# Designing a minibinder for a Pseudoalteromonas plasmid stabilization protein

The target is a plasmid stabilization protein from Pseudoalteromonas. The site combines a strand near its N-terminus with two neighbouring helices.

Target sequence: MVKVLLTRKAKTDLESIECFIAEDNPARARSFCEEFLHRAVENLATFPCSHPLYNKEKNIRRFVYRDYNLYYQYDTSKDSVYILHILHASVFQNMLLRNKR

The binder has 93 residues and meets the site mainly through three strands.

Starting design: SDEEDEKDKKSLSKTVRKIAKEISTGKSFIVFIFVELSKKGGKKPTLEVKLVIIRKKEDPKIKELKSLVEKEVKKYSDKFKTKLTVYIVEEVD

Predicted complex (target, then binder):
């Protein structure tokens, strides 16, 4: 079974998404995050290499669910997925690539 | 009926959330709960509880949580095909 790990940054991202949704739809915020996390973890534990490379140099892949992007690395030597960031699709992806140049 | 099935799903969800809160309060892990009702397969509807548990370290209370939730899910076995799925997610720096 592929091991799934969640960075502190990604956990904070998920908490921020829940808070953001709750501003307009408090009844839906928790259930959306539960649905998202379940879909992400199940998919990544089963198919860690099936999602497109977002950044080939850093080996970062992107899993998409609704309007949210989940960025992760798969380490084949440890058979492990590292979830790095979770961002709404409207967030400029430059923030993830700033150190590239 | 679909209305009765949805009420059962909500009742199970409420019970599972109560169990998860009791077991995880003050602990180093967080439980995300997703209860899904589906008619895939053409027979009884399937009623599945999915747990994603984010943990910083091993905790024997996770085993206790899984056992208690399984017992609750099985109470619906006459009407539903029942299933419990648990994913452990390690929190790292």
């Amino acid at each position: 079974m592929v091991k799934v790990l969640l960075t502190r940054k990604a956990k904070t991202d998920l908490e921020s998404i829940e808070c953001f949704i709750a501003e307009d739809n408090p009844a839906r915020a928790r259930s959306f995050c539960e649905e998202f996390l379940h879909r992400a973890v199940e998919n990544l534990a089963t198919f860690p290499c099936s999602h497109p490379l977002y950044n080939k140099e850093k080996n970062i892949r992107r899993f998409v669910y609704r309007d949210y992007n989940l960025y992760y690395q798969y380490d084949t030597s440890k058979d492990s997925v590292y979830i790095l960031h979770i961002l709404h699709a409207s967030v400029f992806q430059n923030m993830l690539l700033r150190n590239k140049r | 009926s679909d209305e009765e099935d949805e009420k059962d799903k909500k009742s199970l969800s409420k019970t599972v959330r109560k169990i998860a809160k009791e077991i995880s309060t003050g602990k180093s892990f967080i439980v995300f709960i997703f209860v899904e009702l589906s008619k895939k397969g053409g027979k009884k509807p399937t009623l599945e509880v999915k747990l994603v548990i984010i943990r910083k370290k091993e905790d024997p209370k996770i085993k206790e949580l899984k056992s208690l939730v399984e017992k609750e899910v099985k109470k619906y076995s006459d009407k539903f095909k029942t299933k419990l799925t648990v994913y452990i997610v390690e929190e790292v720096d």

All structures and outcomes here come from computer predictions, and none has been measured in the laboratory.

## Round 1

What do E90G and E91Q do to the binder's third strand?

Glu90 pairs its backbone with the target's Val4 and Leu6 and rests against Leu5, while Glu91 forms a salt bridge with target Lys11. The new design is predicted to bind worse than the start. Gly90 keeps the backbone bonds but loses Leu5, and Gln91 touches Lys11 without pairing charges. Binder Glu36 also loses its bridge to target Arg39. These losses, or glycine's flexibility, could be responsible.

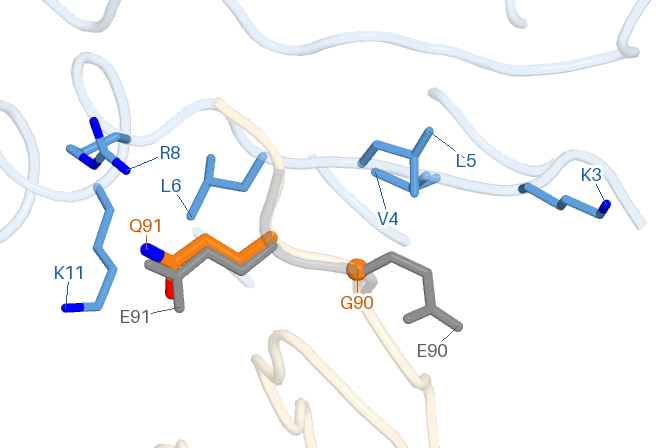
E90G and E91Q near target Leu5 and Lys11, with old side chains gray, new ones orange and target residues blue. These views use one predicted model apiece and draw its polar contacts as dashes; some don't hold up in repeat predictions, and the text doesn't count them.

## Round 2

How does I54A, in the second strand, fare?

Ile54 sits against the target's Leu6. Its replacement is predicted to diminish binding greatly. Alanine hardly reaches Leu6, probably leaving a gap in the hydrophobic packing.

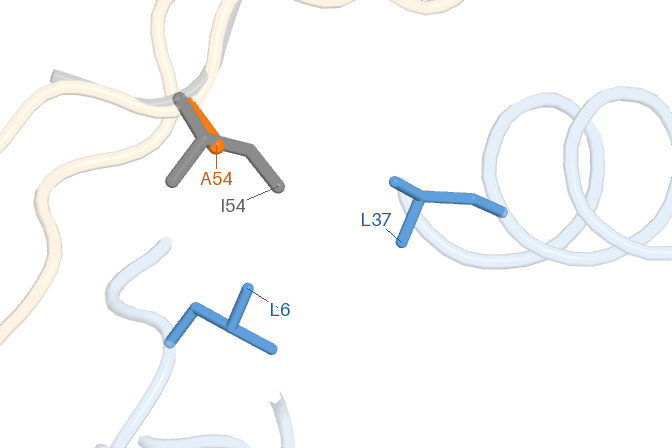
I54A beside target Leu6 and Leu37.

## Round 3

What comes of pairing E36H with V92I?

Glu36, in the first strand, bridges to target Arg39. Val92, in the third, touches target Leu5 and Thr7 and pairs its backbone with Leu6 and Arg8. Predicted binding is about the same, so the start remains the best design so far. His36 has no lasting contact, while Ile92 keeps valine's contacts and adds target Tyr82.

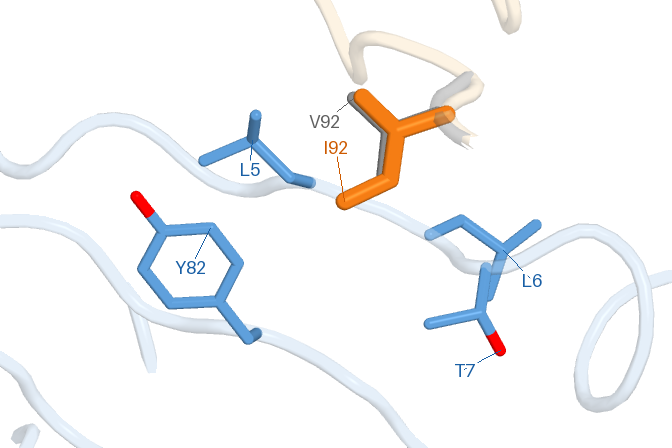
V92I beside target Leu5, Thr7 and Tyr82.

## Round 4

What happens with K56E and E91L?

Lys56 lies in a binder loop without a lasting target contact, and Glu91 bridges to target Lys11. This design is predicted to bind better, and both replacements are carried forward. Glu56 forms a salt bridge with target Arg8, and Leu91 nestles against Leu6, Arg8 and Lys11. Binder Val89 also gains contact with Leu6. Leucine may suit the hydrocarbon stems of arginine and lysine, though neither replacement can be credited alone.

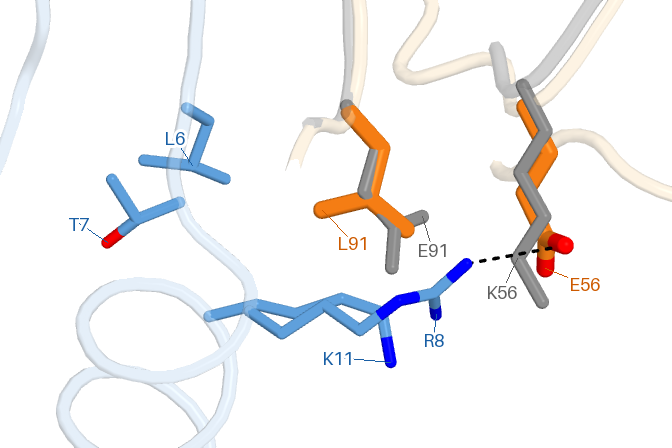
K56E and E91L near target Leu6, Arg8 and Lys11.

## Round 5

What does shortening an acid with E90D do?

Glu90 lies against target Leu5 and bonds to the target strand's backbone. Predicted binding hardly moves, and glutamate stays. Asp90 keeps those contacts and adds a salt bridge with target Lys3. That lysine also comes near binder Arg55, and their repulsion may offset the gain.

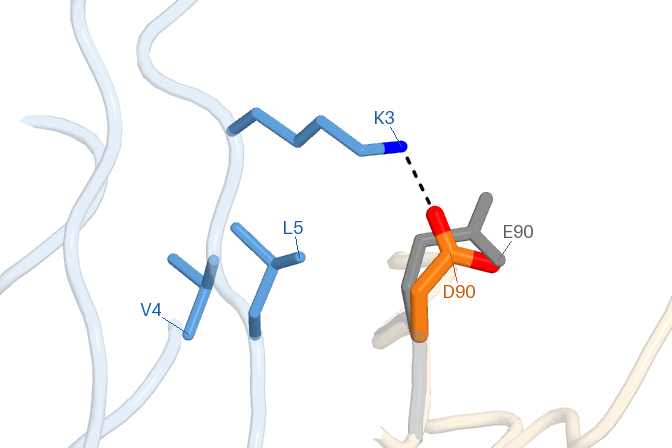
E90D beside target Lys3, Val4 and Leu5.

## Round 6

How do F32N and V92F work together?

Phe32, in the first strand, touches target Leu14, Arg30, Glu34 and Leu37, while Val92 touches Leu5 and Thr7. The pair is predicted to diminish binding. Asn32 loses Leu14 and Arg30, and binder Val31 loses its backbone hydrogen bond to Arg30. Phe92 adds target Leu6 and Tyr82. The cost could come from a polar amide beside Leu37 or from the bulk at position 92.

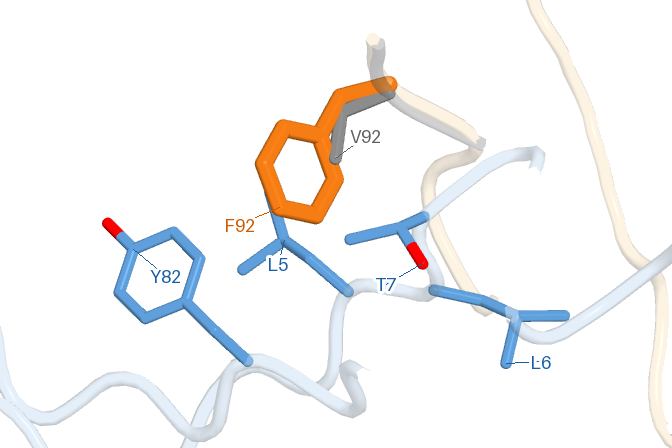
V92F among target Leu5, Leu6, Thr7 and Tyr82.

## Round 7

What does V92I do alone?

Val92 lies over target Leu5 and Thr7. The variant is predicted to bind about as well as the best design so far, and valine stays. Isoleucine again reaches target Tyr82, apparently to little benefit. This suggests that the Glu36 bridge lost in round 3 also matters little.

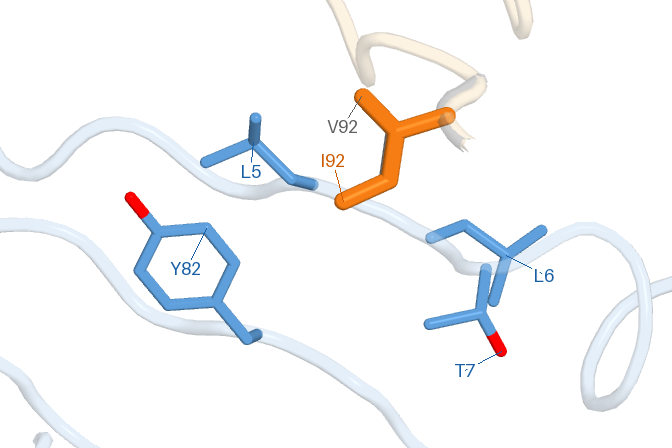
V92I with target Leu5, Thr7 and Tyr82.

## Round 8

What follows from V89A in the third strand?

Val89 touches Val4, Leu5 and Leu6 on the target's strand and Val41 on its helix. With alanine, the design is predicted to bind far worse. Ala89 only grazes Val4, and the bond from binder Val31 to target Arg30 disappears. Valine probably fills a hydrophobic space between strand and helix that a methyl group cannot.

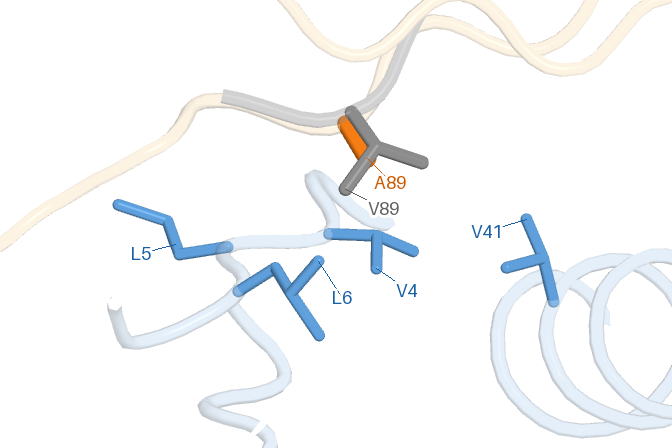
V89A among target Val4, Leu5, Leu6 and Val41.

## Round 9

How does the first strand take F34L?

Phe34 lies against target Glu35, His38 and Arg39. The replacement is predicted to boost binding and joins the best design so far. Leu34 touches only His38, and binder Glu90 gains contact with target Lys3. The contacts do not readily explain the gain, though a smaller side chain may fit this polar stretch of helix more easily.

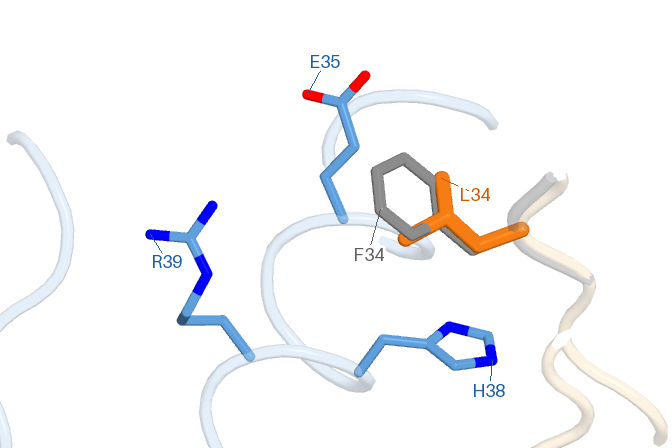
F34L beside target Glu35, His38 and Arg39.

## Round 10

What is the effect of I33V with V52I?

Ile33 makes a backbone hydrogen bond to target Glu34. Val52, in the second strand, makes one to target His38 and touches Leu37, His38 and Val41. The variant is predicted to bind worse. Ile52 keeps the same neighbours, but both hydrogen bonds vanish, so small changes in size may shift the strands against the helix.

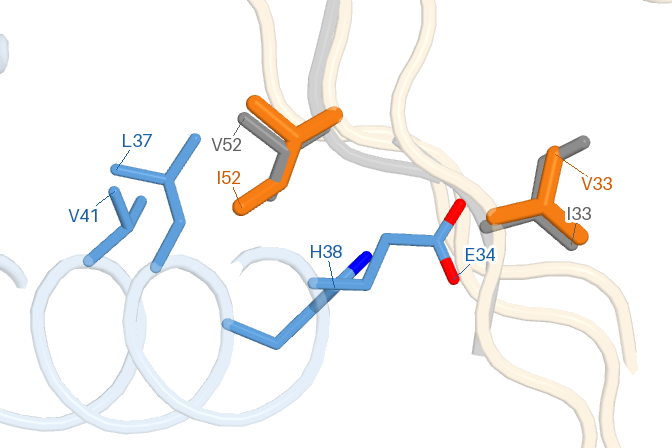
I33V and V52I near target Glu34, Leu37, His38 and Val41.

## Round 11

What does E90P do within the paired strand?

Glu90 touches target Lys3 and Leu5 and bonds to the backbone of Val4 and Leu6. Predicted binding is essentially unchanged, and glutamate stays. Proline, lacking an amide hydrogen, loses the bond to Val4 but keeps the other contacts. The Glu56 bridge to target Arg8 and Val89's contact with Val4 also go. Why these losses cost so little is unclear.

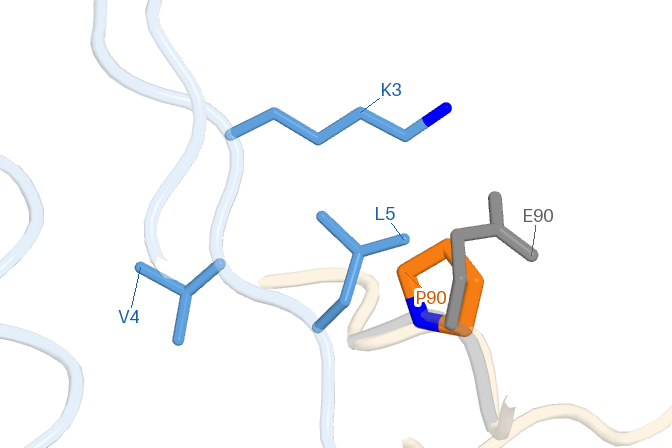
E90P beside target Lys3, Val4 and Leu5.

## Round 12

How does F32T fare?

Phe32 spans target Leu14, Arg30, Glu34 and Leu37. The design is predicted to bind about equally well, and phenylalanine stays. Of those neighbours Thr32 keeps only Leu37, and binder Val31 and Ile33 lose their backbone bonds to the target. An added hydrogen bond to target His38 may compensate, as may threonine's preference for strands, which asparagine lacks.

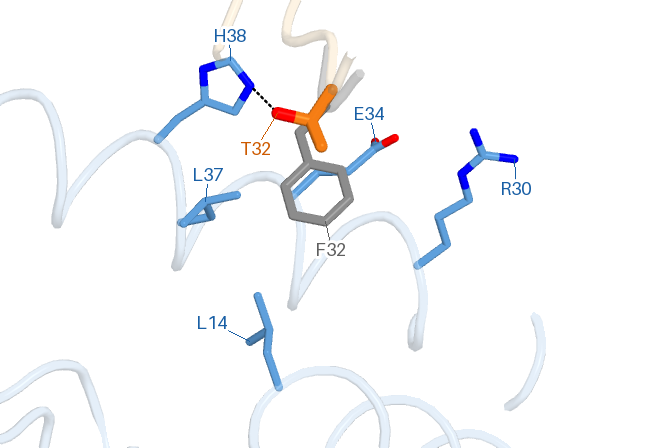
F32T among target Leu14, Arg30, Glu34, Leu37 and His38.

## Round 13

What results from R17Q and L51F?

Arg17, on the binder's first helix, forms a salt bridge with target Glu34, while Leu51 only brushes His38. Together the replacements are predicted to diminish binding. Gln17 scarcely reaches Glu34, and Phe51 gains no contact. The lost charge pair is a plausible cause, although the larger ring could also disturb the binder's fold.

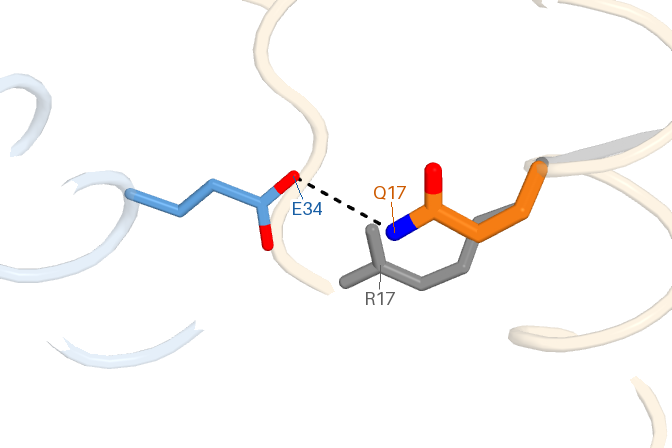
R17Q beside target Glu34.

## Round 14

What about R17Y with K50R?

Arg17 bridges to target Glu34. Lys50, in the second strand, bridges to target Glu42 and makes a backbone hydrogen bond to His38. This design is predicted to bind worse. Tyr17 hydrogen-bonds to Glu34 but carries no charge, and Arg50 keeps its bridge but loses the His38 bond. Binder Tyr87 also leaves target Met1. Either replacement could be responsible.

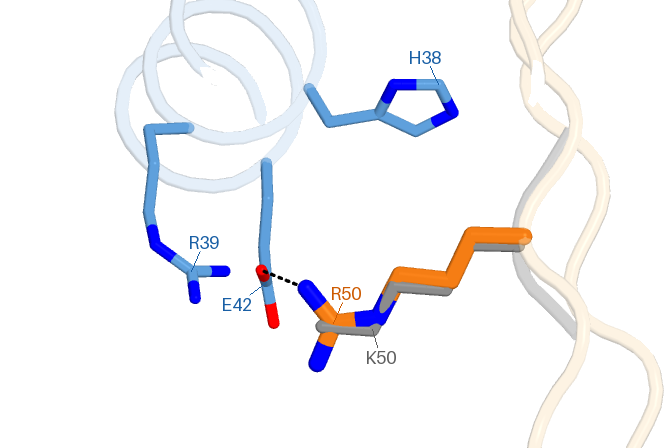
K50R near target His38, Arg39 and Glu42.

## Round 15

What do V52H and E90Q change?

Val52 sits against target Leu37, His38 and Val41, and Glu90 pairs with the target's strand. The result is predicted to bind far worse. His52 keeps its neighbours, but it and binder Phe32 lose their backbone bonds to His38. Gln90 loses target Lys3 and the bond to Val4. Since position 90 tolerates aspartate and proline, the likelier cause is a bulky, polar histidine in a hydrophobic spot.

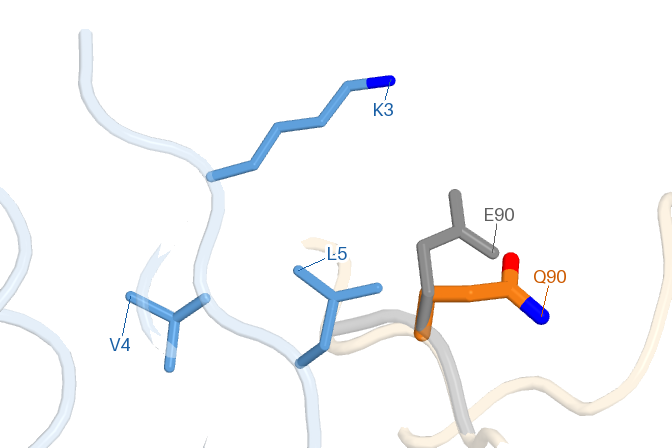
E90Q beside target Lys3, Val4 and Leu5.

## Round 16

How do I30L and K50V fare?

Ile30, in the first strand, only skims target Lys11 and Arg30, while Lys50 bonds to Glu42 and His38. The pair is predicted to diminish binding. Leu30 remains marginal, and Val50 touches His38 but makes neither bond. Binder Phe32 loses its bond to His38, and Val52 loses target Val41. The missing salt bridge and looser fit may both contribute.

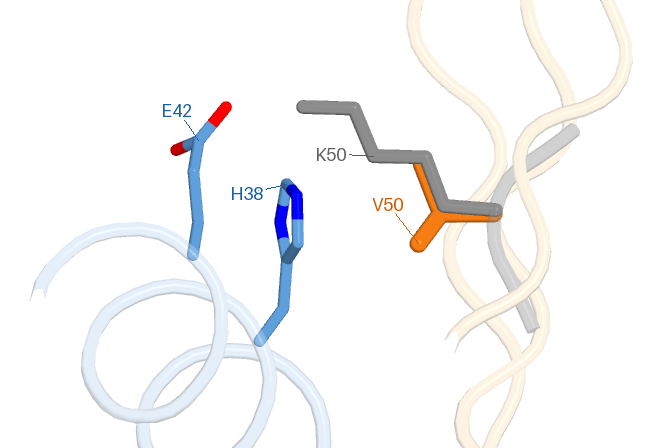
K50V beside target His38 and Glu42.

## The final design

The best design overall comes from round 9 and carries F34L, K56E and E91L. It is predicted to bind far better than the start, with a confidently modelled interface.

Final design: SDEEDEKDKKSLSKTVRKIAKEISTGKSFIVFILVELSKKGGKKPTLEVKLVIIREKEDPKIKELKSLVEKEVKKYSDKFKTKLTVYIVELVD

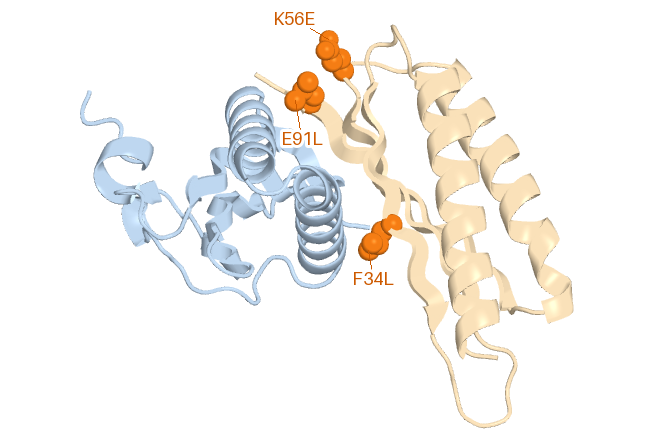
The final complex, with the target pale blue, the binder pale orange and the side chains of F34L, K56E and E91L as orange spheres.

## What does this target want from a binder?

The predictions favor a binder strand that pairs with the target's backbone from Val4 to Arg8, through positions 90 and 92, with hydrophobic side chains alongside. Binder Val89 and Ile54 have the clearest support, since alanine at either is very costly. Position 52 appears to prefer a compact valine against target Leu37 and Val41, and position 34 does better with leucine than phenylalanine.

Around this core, the predictions favor binder Leu91 together with Glu56 near target Arg8. They also favor keeping Arg17 and Lys50 opposite target Glu34 and Glu42, although that evidence comes from paired replacements. Positions 32, 90 and 92 accept some changes without benefit. The things to avoid are shrinking the hydrophobic side chains at 54 and 89 and, less certainly, crowding position 52 or removing the positive charges that face the target's helix.